Sequential mutation of an 88-residue minibinder against an OB-fold domain from Chloroflexota

The target was an OB-fold nucleic acid binding domain-containing protein from Chloroflexota, and the sequence used may be one domain of it. Every structure and every change in binding reported here is the output of a computational model, not a laboratory observation.

Target sequence: MGVYALVKTVSRRLESIVMSLTDALPPYNVVQGALNSKETSPDGTCYFYVAAAKIEVDEATFGMLEVGDMLKVRYTRGDRAINIDRYVPLNGQE

Starting binder sequence: GYRAFRQTYETPISYEFEGKEKKVKSVIFVIDDNGNVKQMALFYENGEISIRNFAYGPSLATEEELEVFEMFYERFKKSKNVEEIELQ

The predicted pose of the binder on its target:
């Protein structure tokens, strides 16, 4: 195997890694609003509906939050929640 | 499976984040069977909650967010008085 062939192989692997990473990189989507509903699909995937977004969440998060909670959700382009903040309006600002 | 552990502080833990003082009264860590932290939930004195999910991607996007995680996780690892809890 020549040096030229090795360089081409490494370059292709780096290009694949870069393409894979772009799906995970910022900017992320952000939505804020009440948790309108939550559901588990037949395959076991958990979802939150917040404003106009349907967002995938893990099972632990699914159990921690209830319909009506005021949320701010940062999620991926694949609609998967990575950060969820429950906020309580200050001084009764609902 | 996952196991969840709560640590409640006698005095809320204060830190500064984005120029604002934050006071945490308790934390929950969700840990899998291999000991990997899958989630951290911070419960603030004012009733707010911050959930960081590590299963779906980079939930600690900034150095400031990473510092907060390390602050609470180091305290958690050193504690001998945490309560195991059940989550749905």
């Amino acid at each position: 195997m020549g040096v030229y062939a090795l360089v081409k192989t490494v370059s292709r692997r780096l290009e694949s890694i870069v393409m894979s990473l772009t799906d995970a990189l910022p900017p992320y989507n952000v939505v804020q609003g009440a948790l309108n509903s939550k559901e588990t699909s037949p395959d076991g995937t958990c979802y939150f509906y917040v404003a106009a977004a349907k967002i995938e969440v893990d099972e632990a998060t699914f159990g921690m939050l209830e319909v009506g909670d005021m949320l701010k959700v940062r999620y991926t382009r694949g609609d998967r929640a990575i950060n969820i903040d429950r906020y309580v309006p200050l001084n009764g600002q609902e | 499976g996952y196991r969840a552990f709560r640590q409640t502080y006698e005095t809320p833990i204060s830190y500064e984040f984005e120029g604002k003082e934050k006071k945490v009264k308790s934390v929950i860590f969700v840990i899998d069977d291999n000991g990997n932290v899958k989630q951290m939930a911070l419960f603030y004195e004012n009733g707010e909650i911050s959930i960081r999910n590590f299963a779906y991607g980079p939930s600690l996007a900034t150095e400031e967010e990473l510092e907060v995680f390390e602050m609470f996780y180091e305290r958690f690892k050193k504690s001998k008085n945490v309560e195991e809890i059940e989550l749905q």

In the starting design, the binder's fifth strand lay along the target strand running from I82 to Y87. Backbone hydrogen bonds joined binder I49 to target R86, I51 to I84 and N53 to I82. Between these residues, binder S50 hydrogen-bonded to target D85, and R52 formed a salt bridge with the same aspartate. On the neighbouring binder strand, Q39 reached target D58 and T61, and A41 rested against M64. Beyond the fifth strand, binder Y56 lay against target R80, and E65, on a helix, paired with R74. Mutations were then tried in turn, each candidate being built on the current lead and compared with it.

1. The first candidate carried I51L and A61V. Binder I51, in the middle of the fifth strand, contacted target M64 and L65, while A61, in a loop, only grazed R74. Flag on I51L with A61V: a possible no-op for affinity, as predicted, so the starting design remained the current lead. L51 kept its backbone pairing with I84 and contacted T61, L65 and I84, whereas V61 still only grazed R74. The likely reason is that leucine and isoleucine are similar in size and equally greasy.

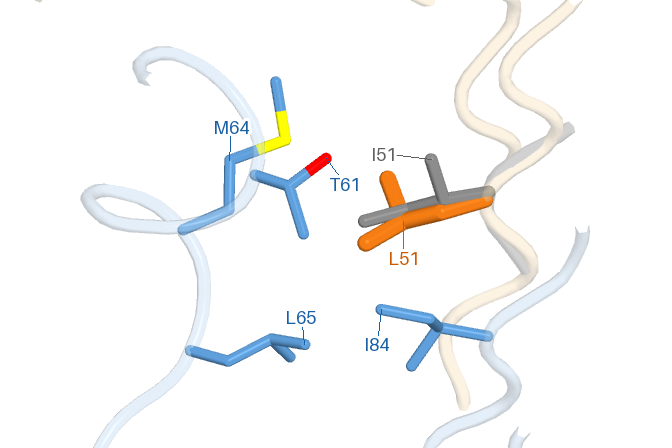
Close-up of I51L with target residues T61, M64, L65 and I84, the old binder laid onto the new pose; the old side chain is gray, the new one orange and the target's residues blue. The close-ups each come from a single predicted structure, whose polar contacts are dashed; only those that persist from model to model count as bonds in the text.

2. The next candidate carried N53Y, further along the same binder strand. N53 hydrogen-bonded to target D58 and paired through its backbone with I82. Per the model, binding after N53Y, relative to the current lead, moved downward, and the mutation was not carried forward. Y53 nevertheless had more contacts: it hydrogen-bonded to D58 and T61, lay against D58, T61, A81 and I82, and kept the backbone pairing. Binder L60 also gained contact with I82. The contacts therefore do not explain the loss; the bulk of tyrosine may have carried a cost that they do not show.

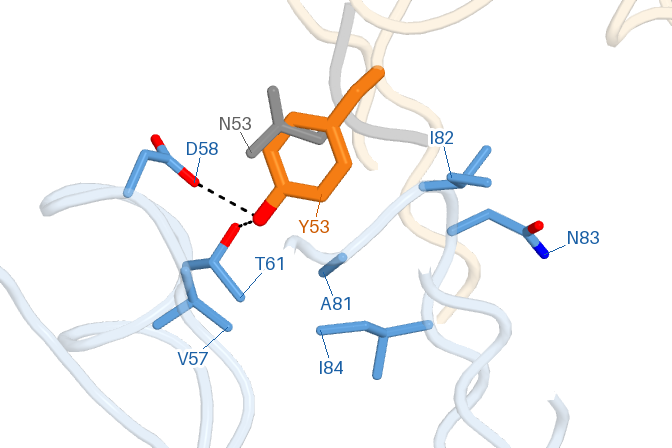
Close-up of N53Y with target residues V57, D58, T61, A81, I82, N83 and I84.

3. The third candidate carried Q39S, on the binder's fourth strand. Q39 hydrogen-bonded to target D58 and T61. What Q39S produced, where the target is concerned, was tighter predicted binding, and this candidate became the current lead. S39 made only slight contact with D58, and the binder settled into a somewhat different pose. Since the mutation gave up two hydrogen bonds, the local contacts do not account for the gain. It may have come from the shift in pose, which the shorter serine perhaps allowed.

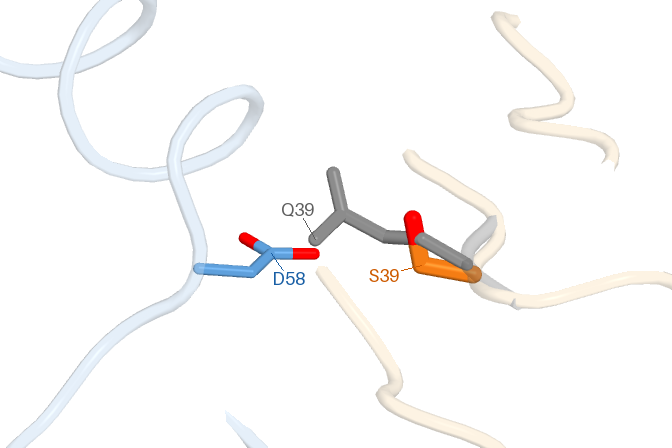
Close-up of Q39S with target residue D58, the old binder laid onto the new pose.

4. The fourth candidate carried I51Y and R52Y, neighbours on the fifth strand. In the current lead, I51 contacted target M64 and L65 and its backbone bonded to N83 and I84, while R52 now sat near the similarly charged R74. What was modeled in this case was I51Y with R52Y, and the pair appeared to impair binding to the target; the lead was unchanged. Y51 hydrogen-bonded to D58 and T61 and lay against both, as well as M64 and I84, but lost L65. Y52 rested on N83, and binder F43 gained M64. The pose shifted again. Tyrosine is larger and more polar than isoleucine, which may have suited this position poorly, but the two mutations were not separated.

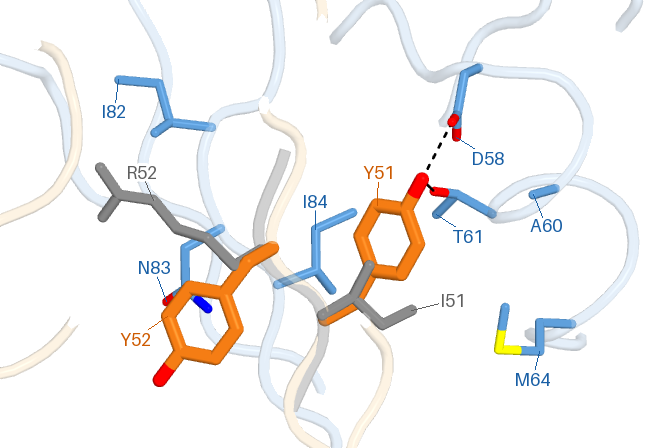
Close-up of I51Y and R52Y with target residues D58, A60, T61, M64, I82, N83 and I84.

5. The fifth candidate carried I51H and G57L. I51 had the contacts just described, and G57, in a binder loop, had no lasting contact with the target. Flag on I51H with G57L: a possible affinity loss, and a large one by prediction, so neither mutation was kept. H51 hydrogen-bonded to target T61 and touched T61 and M64, but lost L65 and the backbone bond to N83. L57 still met nothing on the target, while binder R52 gained N83 as the pose shifted. Replacing a greasy side chain with a polar one beside M64 and L65 is a plausible cause, though G57L cannot be excluded.

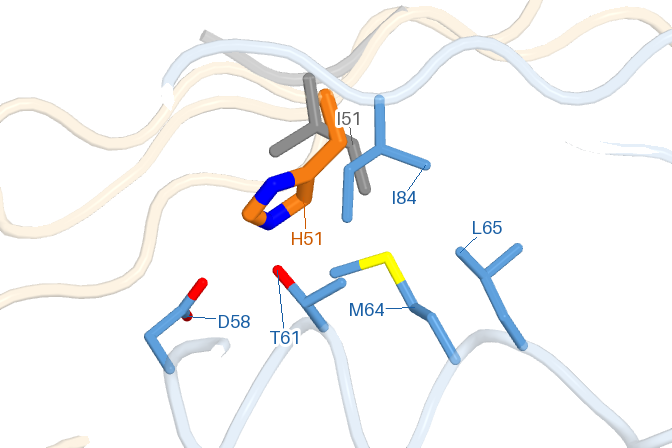
Close-up of I51H with target residues D58, T61, M64, L65 and I84.

6. The sixth candidate carried L60M and K77Y. Binder L60, in a loop, contacted target A24 and Y28; K77, on the helix, made no lasting contact. Per the model, binding after L60M with K77Y, relative to the current lead, moved neither up nor down, and the lead stood. M60 exchanged its former neighbours for I82 in a shifted pose, and Y77 remained clear of the target. Methionine is also greasy and similar in size to leucine, which probably explains why the exchange was tolerated.

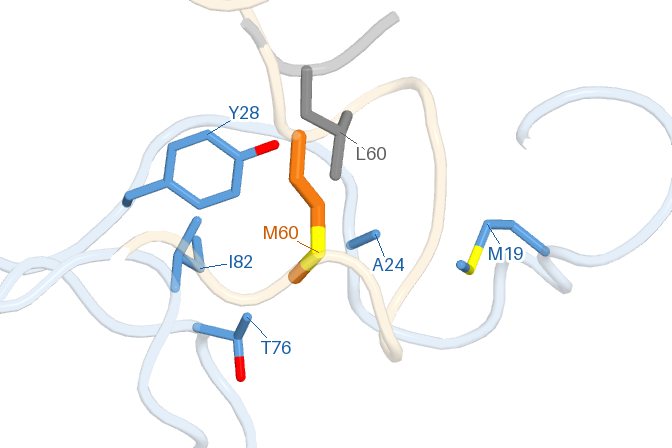
Close-up of L60M with target residues M19, A24, Y28, T76 and I82.

7. The seventh candidate carried P58A, in the same binder loop. P58 rested against target L14. What P58A produced, where the target is concerned, was unaltered predicted binding, so the lead was retained. A58 lost the contact with L14, and the pose shifted. The small alanine side chain offers little surface, and the lost contact had apparently contributed little.

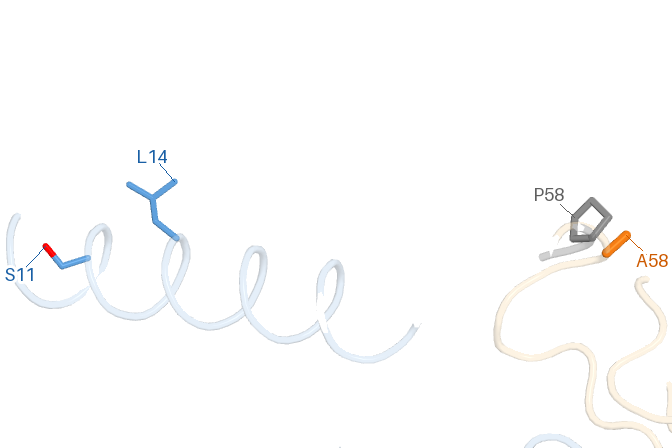
Close-up of P58A with target residues S11 and L14.

8. The eighth candidate carried K20N and E48Y. K20, on the binder's third strand, had no lasting target contact; E48, near the start of the fifth, lay against target R86 and Y87. What was modeled in this case was K20N with E48Y, and the pair appeared to leave binding to the target unaffected. The lead did not change. Y48 kept R86 and Y87 and added D85, to which it also hydrogen-bonded, whereas N20 touched nothing. Elsewhere, I51 lost its backbone bond to N83 and E65 its salt bridge with R74. These losses may have offset the gains at position 48.

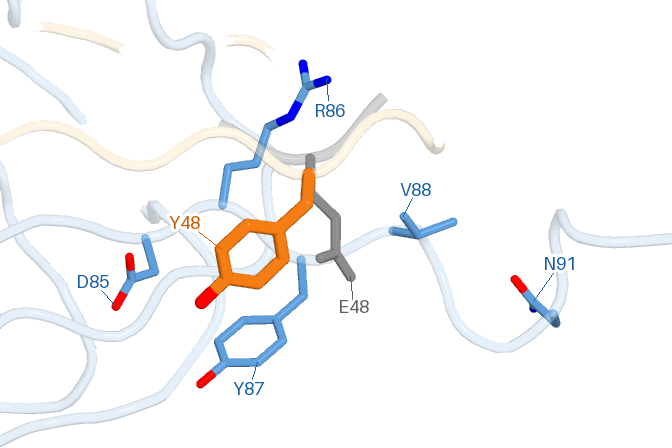
Close-up of E48Y with target residues D85, R86, Y87, V88 and N91.

9. The ninth candidate carried E48N and A55N. E48 lay against target R86 and Y87, and A55, in the loop after the fifth strand, brushed M19 and S20. Flag on E48N with A55N: a possible affinity gain, by prediction, and the candidate became the current lead. The side chain of N48 hydrogen-bonded to the backbone of V88 and kept contact with Y87 but not R86. N55 had only a slight contact with D58, and the pose shifted. The new hydrogen bond from the small, neutral asparagine may have helped, although the two mutations were not tested apart.

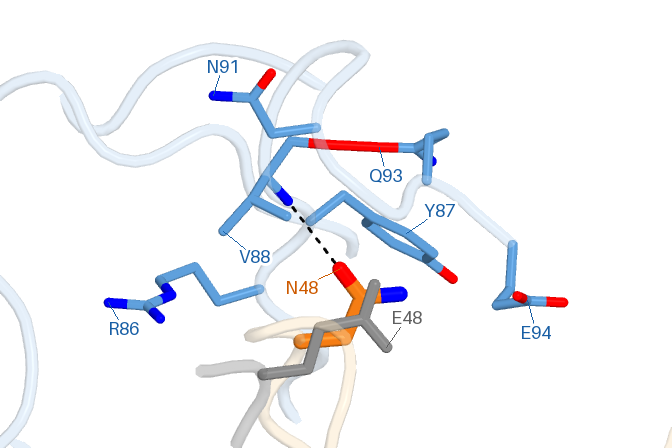
Close-up of E48N with target residues R86, Y87, V88, N91, Q93 and E94.

10. The tenth candidate carried L60I. In the current lead, binder L60 contacted target A24, Y28 and I82. Per the model, binding after L60I, relative to the current lead, moved neither up nor down, and L60 was kept. I60 held the same three neighbours. Binder Y56 gained A24, while the side chain of N53 lost its hydrogen bond to the backbone of A81. The two side chains have the same size and greasy character, which probably made them interchangeable here.

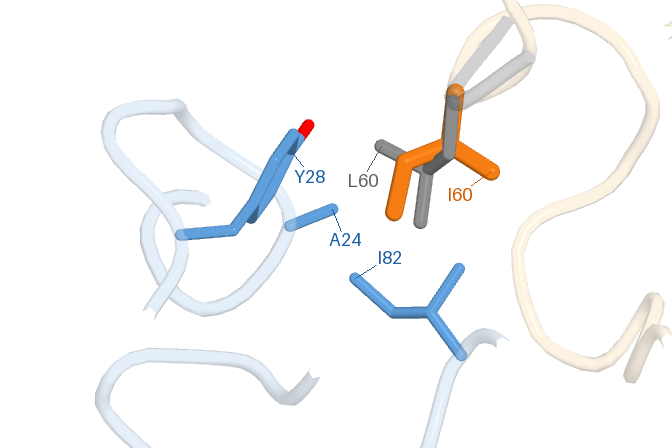
Close-up of L60I with target residues A24, Y28 and I82.

11. The eleventh candidate carried Q7E, on the binder's first strand, where Q7 had no lasting contact with the target. What Q7E produced, where the target is concerned, was unaltered predicted binding, and the lead stayed as it was. E7 was equally remote. The added negative charge was probably too far from the target to matter.

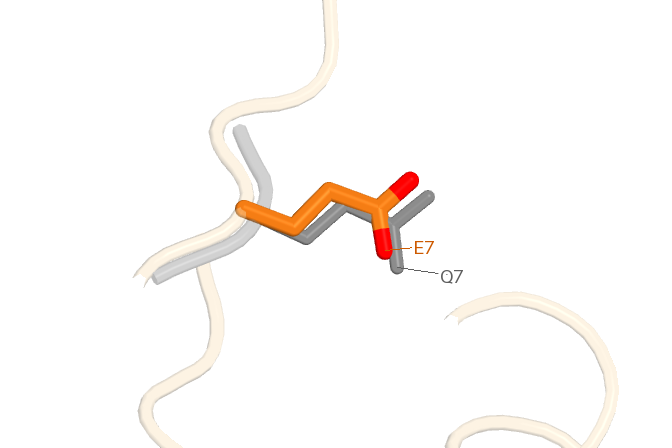
Close-up of Q7E, with no target residue close enough to be drawn.

12. The twelfth candidate carried I49V and I51Y, both on the fifth strand. I49 contacted target R86 and paired with its backbone; I51 touched M64 and L65, with backbone bonds to N83 and I84. What was modeled in this case was I49V with I51Y, and the pair appeared to impair binding to the target severely. Neither was carried forward. V49 kept both of its interactions, and Y51 kept all of its own while adding I84. Only binder A41 lost a contact, with M64. The contacts thus do not explain so large a loss, though the added bulk of tyrosine may have strained the fit.

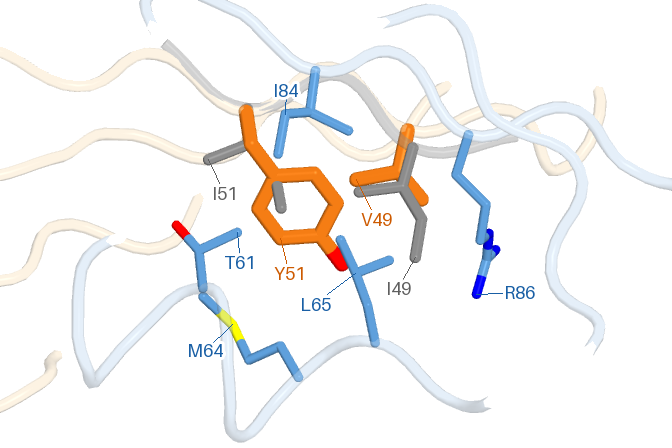
Close-up of I51Y and I49V with target residues T61, M64, L65, I84 and R86.

13. The thirteenth candidate carried N53I and N55L. The side chain of N53 hydrogen-bonded to the backbone of target A81 and touched I82, with which it also paired through its backbone; N55 only skimmed D58. Flag on N53I with N55L: a possible affinity gain, by prediction, and the candidate became the current lead. I53 lay against A81, I82 and I84 and kept its backbone pairing, while L55 covered R80 and I82. Binder Y56 moved from R80 to S20, D23 and A24, and I51 lost M64. Two greasy side chains against I82 probably suited it better than two polar ones, but their shares cannot be divided.

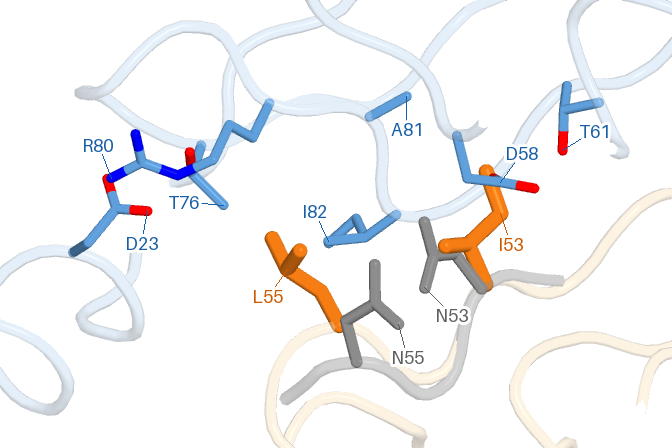
Close-up of N53I and N55L with target residues D23, D58, T61, T76, R80, A81 and I82.

14. The fourteenth candidate carried I31F, on the binder's third strand, where I31 had no lasting target contact. Per the model, binding after I31F, relative to the current lead, moved neither up nor down, and I31 was retained. F31 did not reach the target either, so its larger aromatic ring had nothing there to act on.

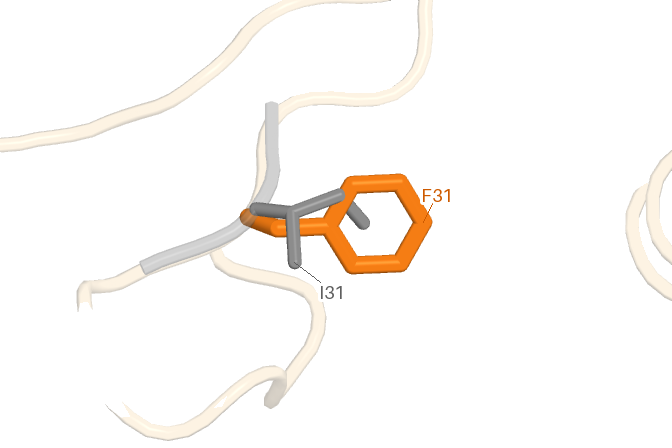
Close-up of I31F, with no target residue close enough to be drawn.

15. The fifteenth candidate carried I51Q and Y56D. I51 now contacted target L65 and kept its backbone bonds to N83 and I84; Y56 lay against S20, D23 and A24 and hydrogen-bonded to D23. What I51Q with Y56D produced, where the target is concerned, was far weaker predicted binding, and the lead was unchanged. Q51 bonded to T61 and rested on it, but lost L65. D56 retained only a faint contact with A24. Binder Y2 lost A60 and L60 lost I82. Exchanging tyrosine for an aspartate near target D23, which is also acidic, may have contributed, as may the polar Q51; the pair does not separate them.

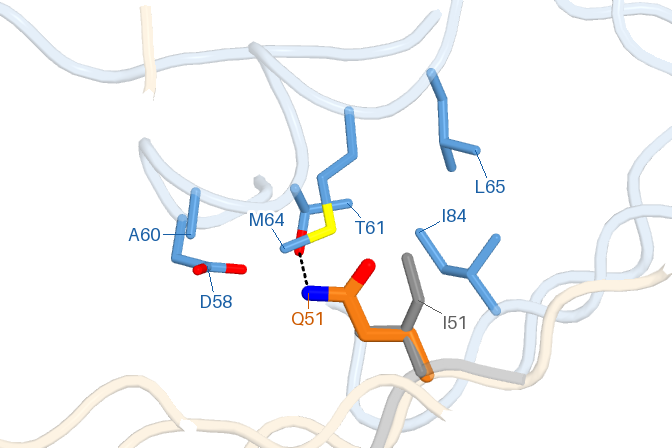
Close-up of I51Q with target residues D58, A60, T61, M64, L65 and I84.

16. The sixteenth candidate carried V30I and L87P. Binder V30, on the third strand, touched target A60, and L87, near the C-terminus, touched A60 and M64. What was modeled in this case was V30I with L87P, and the pair appeared to leave binding to the target unaffected, so neither was adopted. I30 kept A60, P87 lost both contacts, and binder I53 lost I84. The greasy contact at position 30 was preserved, which may be why that change was tolerated; the contacts of L87 seemed to add little.

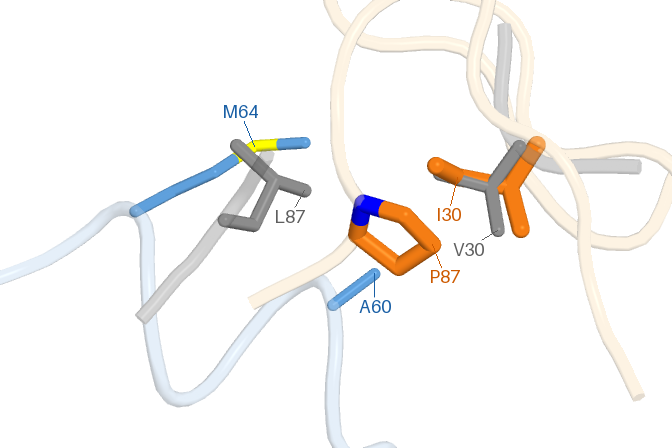
Close-up of V30I and L87P with target residues A60 and M64.

17. The seventeenth candidate carried R52H and L60I. The side chain of R52 hydrogen-bonded to the backbone of target I82 but sat near the similarly charged R74; L60 contacted A24 and I82. Flag on R52H with L60I: a possible no-op for affinity, as predicted, and the lead held. H52 only skimmed I82 and N83, I60 kept both contacts of L60, and I53 lost I84. Losing the hydrogen bond may have been balanced by easing the repulsion from R74.

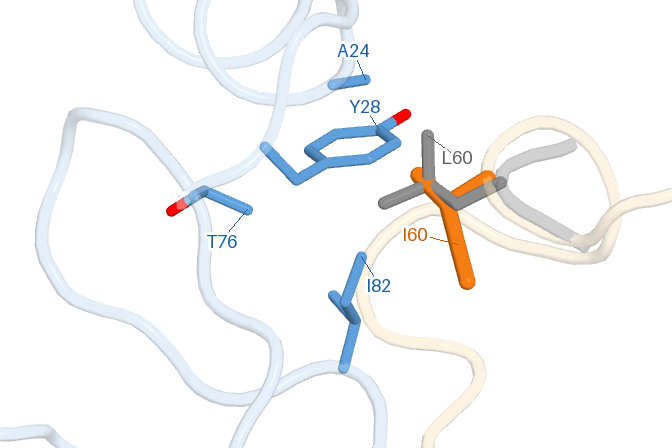
Close-up of L60I with target residues A24, Y28, T76 and I82.

18. The eighteenth candidate carried I51W and I53M. I51 contacted target L65 and I53 contacted A81, I82 and I84, both with their backbone pairings to the target strand. Per the model, binding after I51W with I53M, relative to the current lead, moved sharply downward, and both isoleucines were retained. W51 covered A60, T61, M64 and I84 but lost L65, and M53 added T61. Binder S39, F43 and S50 gained target contacts, whereas Y2, V30 and A41 lost theirs. The large tryptophan may have displaced these neighbours, though the effect of I53M was not isolated.

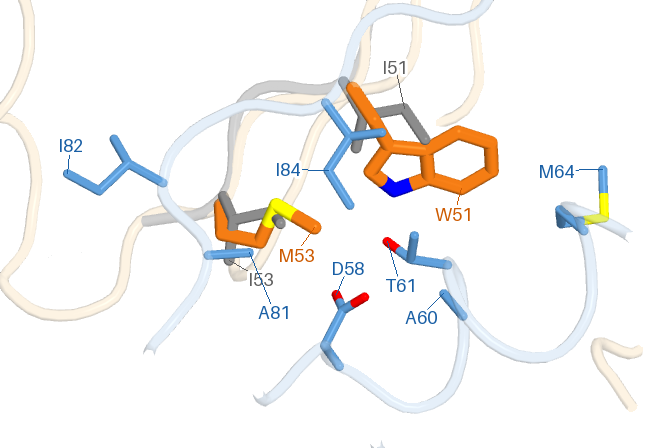
Close-up of I51W and I53M with target residues D58, A60, T61, M64, A81, I82 and I84.

19. The nineteenth candidate carried V30Q and A41G. V30 touched target A60 and A41 touched M64. What V30Q with A41G produced, where the target is concerned, was weaker predicted binding, and the lead was kept. Q30 held A60 and hydrogen-bonded to D58, while G41 lost M64. Binder I28, F43 and I51 gained M64, and I53 lost I84. A polar side chain at position 30 and the loss of the methyl group at 41 are both plausible causes.

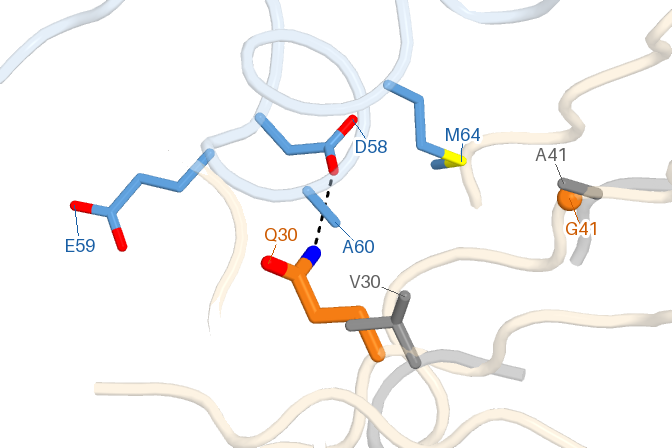
Close-up of V30Q and A41G with target residues D58, E59, A60 and M64.

The best design overall was the candidate from paragraph 13, which carried Q39S, E48N, N53I and A55L relative to the start. It was predicted to bind far better than the starting design, and the model placed its interface with confidence.

Final binder sequence: GYRAFRQTYETPISYEFEGKEKKVKSVIFVIDDNGNVKSMALFYENGNISIRIFLYGPSLATEEELEVFEMFYERFKKSKNVEEIELQ

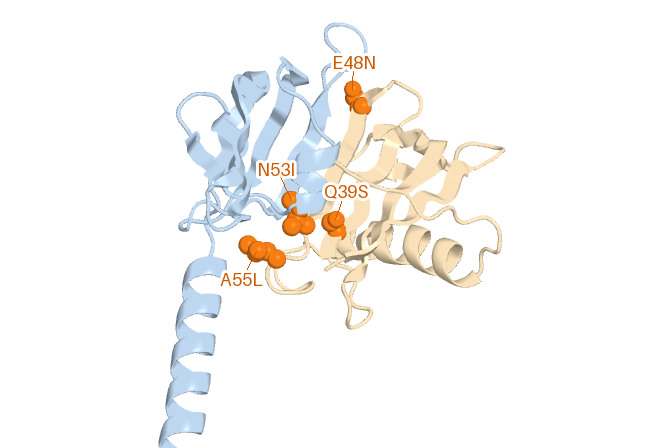
The whole final complex, with the target pale blue, the binder pale orange and the side chains that differ from the start shown as orange spheres.

Taken together, the predictions favor a binder whose fifth strand pairs with the target strand from I82 to R86 and presents greasy side chains of moderate size. Position 51 was the most sensitive: leucine was tolerated in place of isoleucine, but every candidate with tyrosine, histidine, glutamine or tryptophan there was predicted to be weaker, even when it gained contacts. Each of those carried a second mutation, so the size of the effect at 51 remains uncertain. At position 53, isoleucine facing A81, I82 and I84 was favored together with leucine at 55, while tyrosine at 53 was unfavorable on its own.

At the edges of the strand, the predictions favor asparagine at 48, facing Y87 and the backbone of V88, and a small serine at 39, although the first came paired with another mutation and the second is not explained by its contacts. Position 60 needs a greasy side chain against A24 and I82, and leucine, isoleucine and methionine all served. Tyrosine at 56, near S20, D23 and A24, appears worth keeping, and an acid beside D23 is best avoided, though that evidence is shared with a change at 51. A greasy residue at 30 and alanine at 41 are likewise the safer choices near A60 and M64. Added contacts alone were a poor guide: polar or bulky side chains often gained them at the center of this interface while predicted binding fell.